User: The target is a polymerase/histidinol phosphatase N-terminal domain-containing protein from Spirochaetota.

Target sequence: MIDLHTHSNQSDGELSPAELITRAGEIGLSAIALTDHDTTAGIDEAQAQADKVGIRFIPGVEIHVDFYSGEFHLLGLGLKMNRISALNSFLHEIRRRRAQRNNEMIKLMRNDGMDITLDKLNAYAGSDVVGRLHFAHWFIDAGKAKNIPDVFKRWLGPEGPYYIRKNLPSLKEAISSVHSAGGKAVIAHPKSLRLSYTWFETCLSEWRALGLDGIEALHSGNTGRESRRLAKIADELGMIITGGSDFHGTSRPDRRLGFGAAGMEISDELLAPFNDE

Starting minibinder: MRLSRDDLDEDLDDLEWWYEEADEDDPDEKRSIAAQVAFLFIIAIRNGKSVDTSILKKFISEERLDDYLDFFYSNGGSIDEDSRKELRRRFR

Predicted complex (target, then binder):
Amino acid sequence: MIDLHTHSNQSDGELSPAELITRAGEIGLSAIALTDHDTTAGIDEAQAQADKVGIRFIPGVEIHVDFYSGEFHLLGLGLKMNRISALNSFLHEIRRRRAQRNNEMIKLMRNDGMDITLDKLNAYAGSDVVGRLHFAHWFIDAGKAKNIPDVFKRWLGPEGPYYIRKNLPSLKEAISSVHSAGGKAVIAHPKSLRLSYTWFETCLSEWRALGLDGIEALHSGNTGRESRRLAKIADELGMIITGGSDFHGTSRPDRRLGFGAAGMEISDELLAPFNDE
Amino acid sequence: MRLSRDDLDEDLDDLEWWYEEADEDDPDEKRSIAAQVAFLFIIAIRNGKSVDTSILKKFISEERLDDYLDFFYSNGGSIDEDSRKELRRRFR
């Protein structure tokens, strides 16, 4: 039993990197990857704890990528920490652009007399990176919207008064950055793209030519049928298949550490691409 | 590309769900979903599957069809001219 997609409190997860690895050891995982959003900050702590517990650790990251539909996340898996400098600079620029966008949104809202601050948003986020969802919770708590869809319709969507366009990297840039660190570039949870699997297969053929290595066919959000269909697509293209829970903690009780598609354990066989060191 | 009836039905169910949930203020998302329905029907026709083209009209008007297909071309997608011609015939 393994898990190649997990989050710590270095992004939007509940557990510290060390606590996450301790939990993985208690559950009996043979290997775990830490894949925090747009940062490698938890990797050294997680590696040190994995050495103590005697579990295999795979350094990773989950990168936000620019796309025209849904949400595009790229996993970097098997990062070489002695080659990490260029990737860390790339990730720092992503985080800098997000902070700049958040500050600009706060400024627009405050100019309209809203009592919002970065500190209030950080209260929603905890150790998370502040994003549009935390702004949405502020609007709801302030009595300015009924629910999250209402916030985006009235305030934070493209036609809303506080919309600021995201400035995310291209897929090509993200793949190149993962490869500069010796990692495998893998599309996380393909369903989040809001592409039909028929169209996704067409896109995947093109993205392989950009250097994409694989897809996360065995994500905890997938049915068994969806995972088998995605696995067949990857196999026909000679691409890597990964599996992950997308574990966060008690905020996502449906995402259980070590469990992937259809609530099944993630097989050790998915380690094969990472054994050829 | 090979497409089973079950795969066609799964894809169409997903696209219909996403279209209903899509933000009316995000024209790229609605356009993406509509273009994907058109593409899905092209692939279904090529695989000899029965399709109800009246479903496609829920997403795209006849005069907007090329605009939606061009959206994918502009975003790195590819839909060949013979497929476009076949879909236009089915719309009429």

Expert: All structures and binding changes discussed here are computed predictions, not laboratory measurements.

User: What does E10M/W18Y/E29I/I43Q do to the binder?

Expert: Predicted affinity decreases. The binder's Glu10 and Glu29 give up salt bridges to the target's Arg225, Arg229 and Arg194. Position 18 loses its packing against target Leu195, and position 43 now only grazes target Thr198. Removing acids beside these arginines probably hurts, though no substitution is tested alone.

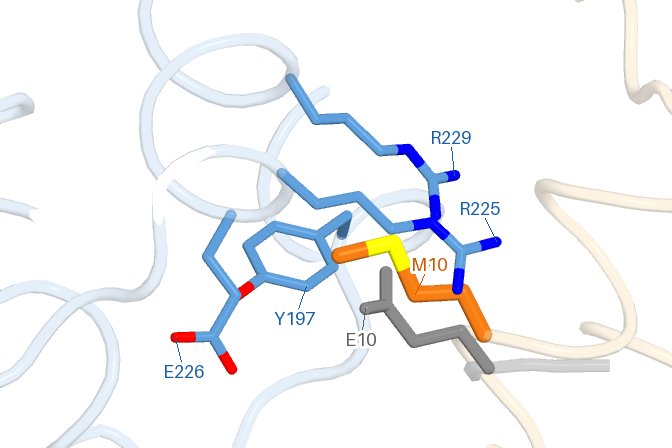
E10M beside target Tyr197, Arg225, Glu226 and Arg229, with the old side chain gray, the new one orange and target residues blue. Here and below, any dashes link polar atoms that lie close in one sampled model; a bond that most other predictions lack is treated as absent in the text.

User: What about E24D/D25G/F39Y/G77A?

Expert: Predicted affinity is essentially unchanged, so the starting design remains the running best. Binder Tyr39 keeps the phenylalanine's packing against target Thr198 and Trp199 and adds a hydrogen bond to Thr202. Binder Ala77 settles against Trp199, while Asp24 and Gly25 make no lasting contact. Extra contacts need not bring a net gain.

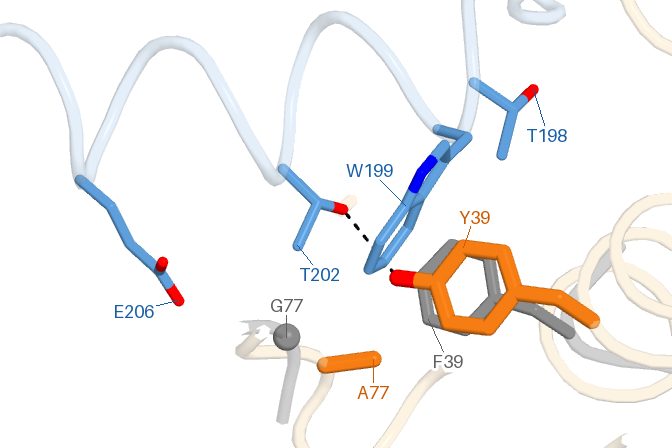
F39Y and G77A with target Thr198, Trp199, Thr202 and Glu206.

User: And M1R alone?

Expert: It is predicted to weaken binding. The binder's Met1 lies against target Thr198 and Glu201, whereas arginine only brushes Glu201 and Glu236. It apparently sacrifices useful packing without gaining a salt bridge.

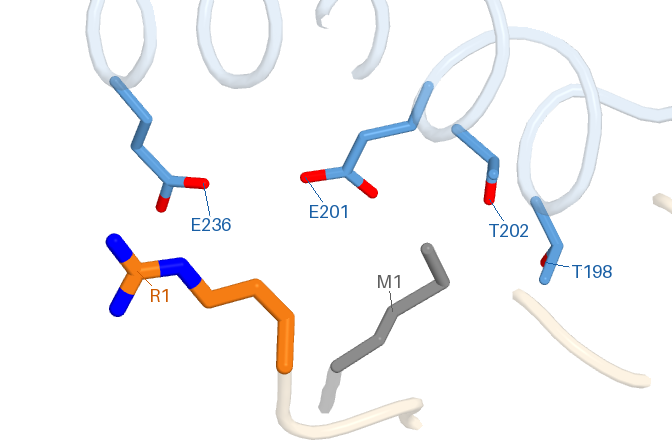
M1R near target Thr198, Glu201 and Glu236.

User: How does F39Y/I43V/S50P/S78D fare?

Expert: The modelled interface deteriorates. Binder Tyr39 again bonds to target Thr202, but the shorter Val43 scarcely reaches Thr198, and loop residues Pro50 and Asp78 have no steady target partner. Elsewhere, binder Asp7 loses its salt bridge to target Arg225, and Asp11 its bond to the Tyr197 backbone. Thinner packing around Thr198 may contribute.

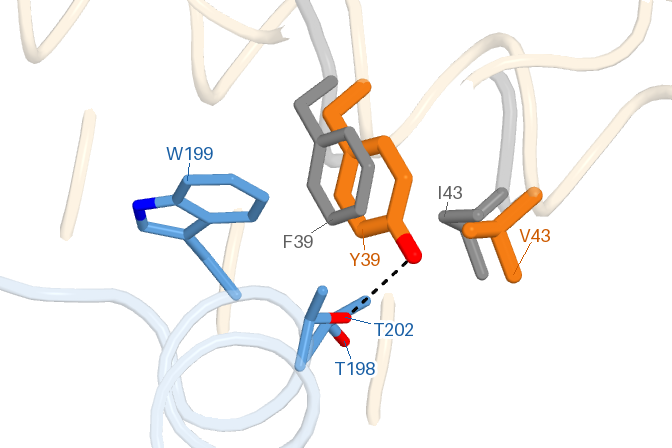
F39Y and I43V with target Thr198, Trp199 and Thr202.

User: What happens with D14Y?

Expert: This candidate is expected to be a weaker binder. On the binder's first helix, tyrosine replaces an acid close to target Glu226, and both packs against and hydrogen-bonds to that glutamate. Binder Asp7 loses a backbone hydrogen bond to target Arg229, but the local changes look favorable and do not explain the result.

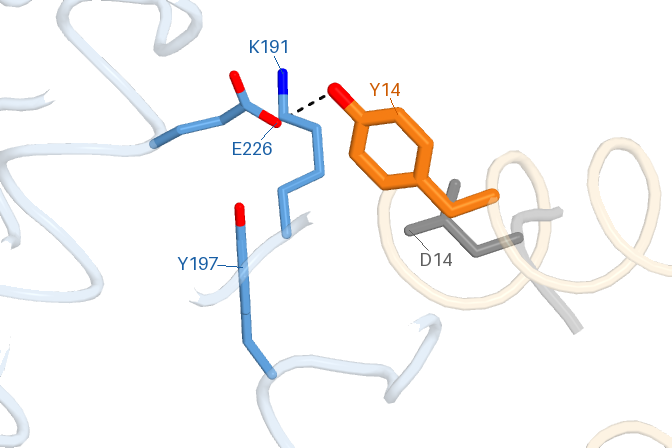
D14Y beside target Lys191, Tyr197 and Glu226.

User: And D26L/F39Y/L40K/S78Y?

Expert: Predicted affinity decreases sharply, and the binder cannot be placed reliably, so its new contacts are unknown. Its Leu40 normally rests on target Thr198. Putting a charge into that packed spot is a plausible cause, although the other substitutions may share the blame.

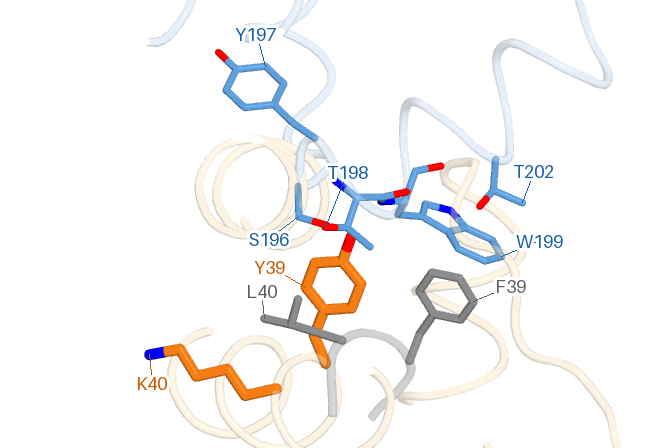
F39Y and L40K overlaid on the earlier design's pose, near target Thr198, Trp199 and Thr202.

User: What does L3F do?

Expert: It is predicted to destabilize the complex. Phenylalanine in this binder loop packs against target Thr198, which leucine only skims, but binder Asp7 loses its salt bridge to target Arg225 and its backbone bond to Arg229. The larger ring may nudge the neighboring helix.

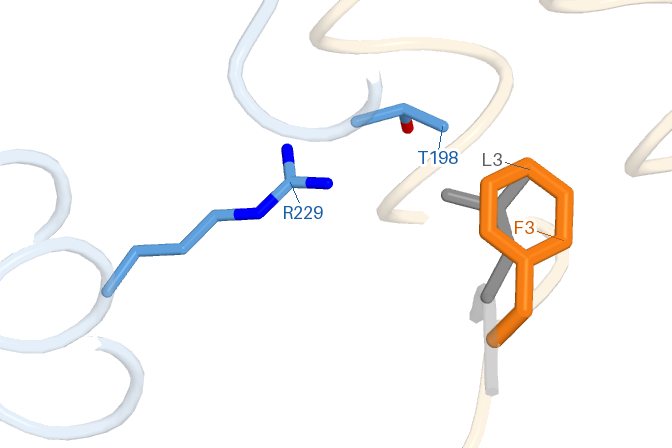
L3F with target Thr198 and Arg229.

User: How about F72I?

Expert: Predicted affinity increases, making this candidate the running best. On the binder's fourth helix, Phe72 contacts target Tyr68 and Trp199. Isoleucine keeps only Trp199, and binder Asn75 now reaches that tryptophan too. The smaller, branched side chain may let the helix fit better against it.

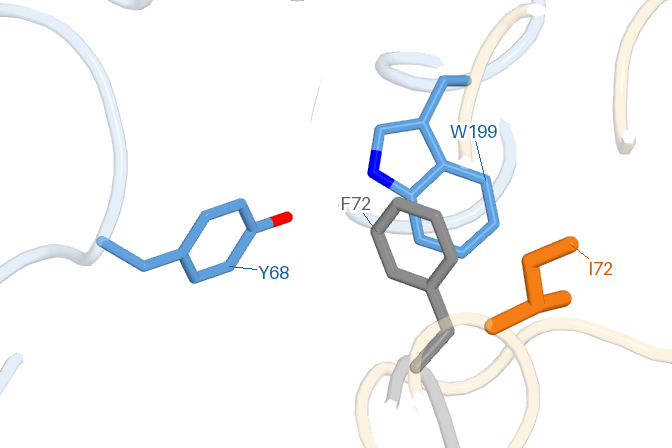
F72I with target Tyr68 and Trp199.

User: With F72I carried forward, what does D7Y/E21Q/Q36H/F39I do?

Expert: It is predicted to weaken binding greatly, leaving no dependable bound arrangement. The substitutions remove acids that pair with target Arg225, Arg229 and Arg194, along with the ring covering Thr198 and Trp199. They also replace binder Gln36, which hydrogen-bonds to the target backbone at Arg194 and Ser196. Any of these changes could matter.

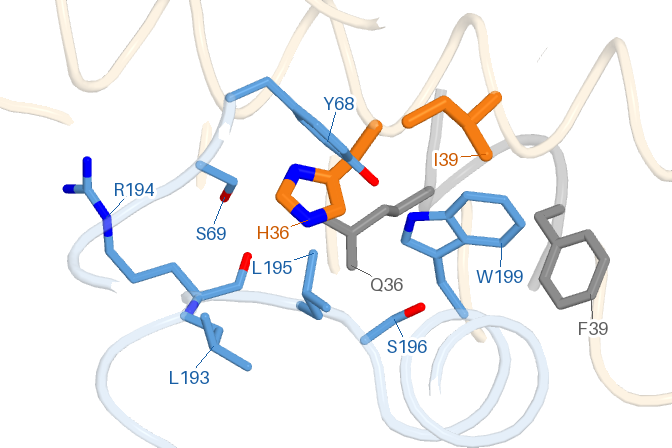
Q36H and F39I near target Arg194, Leu195, Ser196 and Trp199.

User: And M1E/E10G/E29K/F71Y?

Expert: The modelled interface deteriorates severely. Binder positions 1 and 10 lose their hold on the target, and position 71 keeps only a glancing contact with target Tyr68. The charge reversal at binder position 29 removes the salt bridge to target Arg194. Glycine may also loosen the first helix.

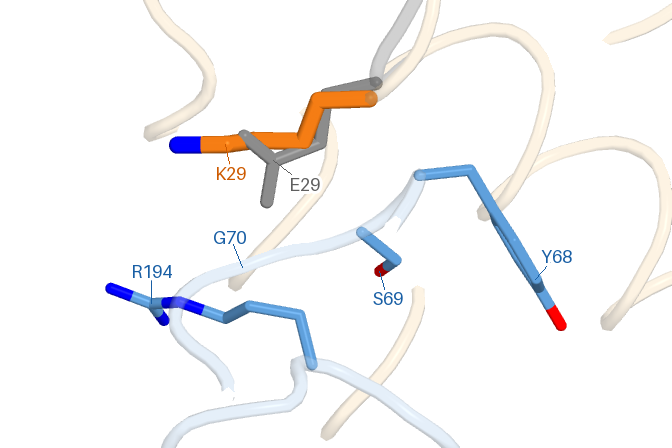
E29K near target Tyr68, Gly70 and Arg194.

User: What comes of D6Q/E10W/D11E/L15H?

Expert: This candidate is expected to be a far weaker binder, and no trustworthy placement emerges. In the running best, Asp11 hydrogen-bonds to target Tyr197 and Thr198 and pairs with Arg229, while Leu15 rests on target Ser196. Glutamate's extra length may break that network, but its effect is not isolated.

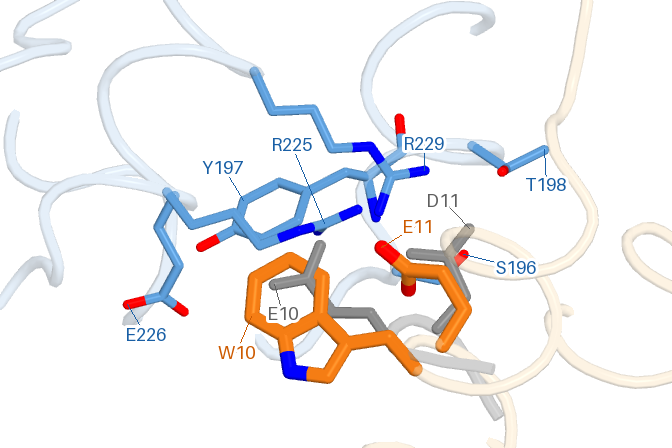
D11E and E10W overlaid on the earlier design's pose, near target Tyr197, Thr198, Arg225 and Arg229.

User: What about D9E/E10W/D28R/N75R?

Expert: It is predicted to strengthen binding and becomes the running best. Binder Trp10 trades glutamate's salt bridges for packing across target Tyr197, Arg225, Glu226 and Arg229, and removes a negative charge near Glu226. Binder position 28, previously unengaged, now forms a salt bridge with target Asp66, bonds to the Phe67 backbone and lies against Tyr68, despite nearby Arg165. Binder Arg75 retains asparagine's partners, and Glu9 has none.

Trp10 and Arg28 are the likeliest contributors, though neither is isolated. E10W also appears in the previous candidate, suggesting that the trouble there involves its companions.

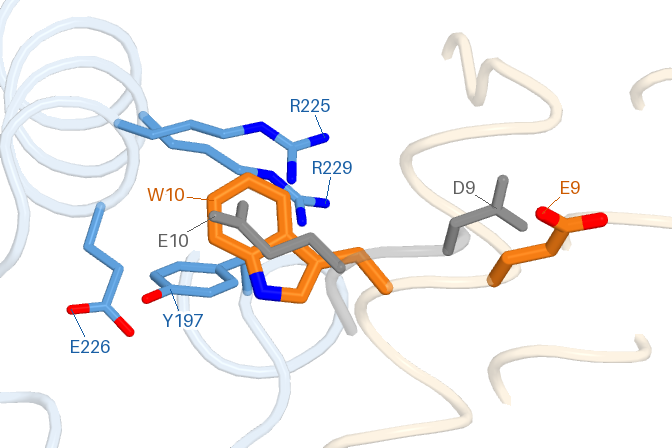
E10W and D9E with target Tyr197, Arg225, Glu226 and Arg229.

User: Keeping those substitutions, what does G77A do?

Expert: Predicted affinity decreases. Alanine in this binder loop packs against target Trp199, which glycine hardly reaches, and binder Asp11 gains contact with target Tyr197. Those gains do not account for the decline. The loop may prefer glycine's flexibility here, although the earlier combination containing G77A shows no net cost.

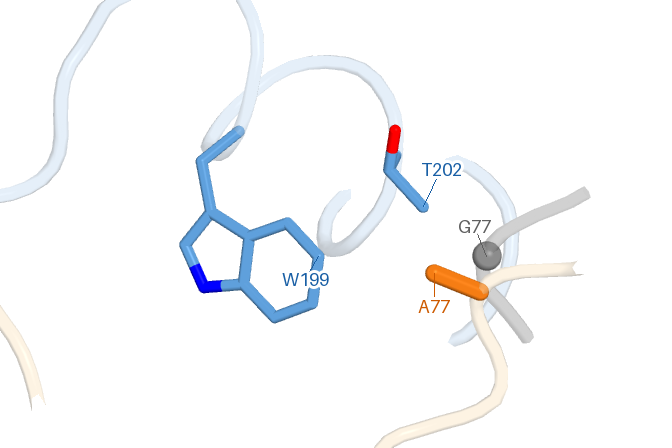
G77A beside target Trp199 and Thr202.

User: And W18Y/E29D/F39Y/L40Y?

Expert: It is predicted to destabilize the complex greatly. Binder Tyr18 still packs against target Arg194 and Leu195, and Asp29 keeps the Arg194 salt bridge while adding a bond to the target's Gly70 backbone. However, binder positions 39 and 40 both lose target Thr198. Since Tyr39 preserves that contact in other candidates, the bulky Tyr40 is the likelier cause.

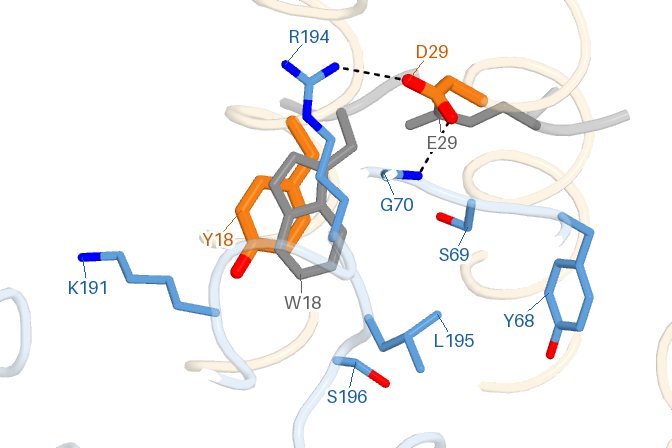
W18Y and E29D near target Gly70, Arg194 and Leu195.

User: Which design is best overall, and what does this target want?

Expert: The best carries D9E/E10W/D28R/F72I/N75R. Its interface is confidently modelled, and it is expected to be a stronger binder than the start.

Final sequence: MRLSRDDLEWDLDDLEWWYEEADEDDPREKRSIAAQVAFLFIIAIRNGKSVDTSILKKFISEERLDDYLDFIYSRGGSIDEDSRKELRRRFR

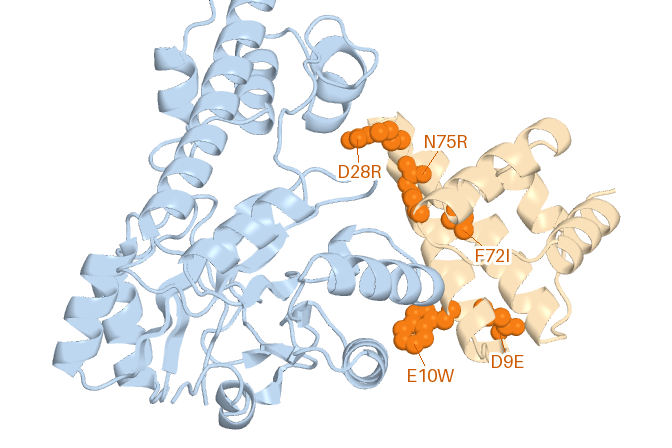
The final complex, with the target pale blue, the binder pale orange and side chains that differ from the start as orange spheres.

The predictions favor a binder that grips the target from Arg194 to Trp199. Binder Asp11 and Gln36 supply hydrogen bonds, Met1, Phe39, Leu40 and Ile43 surround target Thr198 with nonpolar side chains, and Leu15 and Trp18 extend the packing. Acids at binder positions 7, 11, 21 and 29 pair with target Arg229 and Arg194. Isoleucine is preferred to phenylalanine at binder position 72, and the favored combination places tryptophan at 10 and arginine at 28, the latter reaching the target's Asp66 loop.

They disfavor combinations that put charge or bulk at binder position 40, alter Asp11 or Gln36, or remove the acid at 29, although individual blame is uncertain. M1R, L3F, D14Y and G77A each lower predicted affinity alone, the last three despite making new contacts.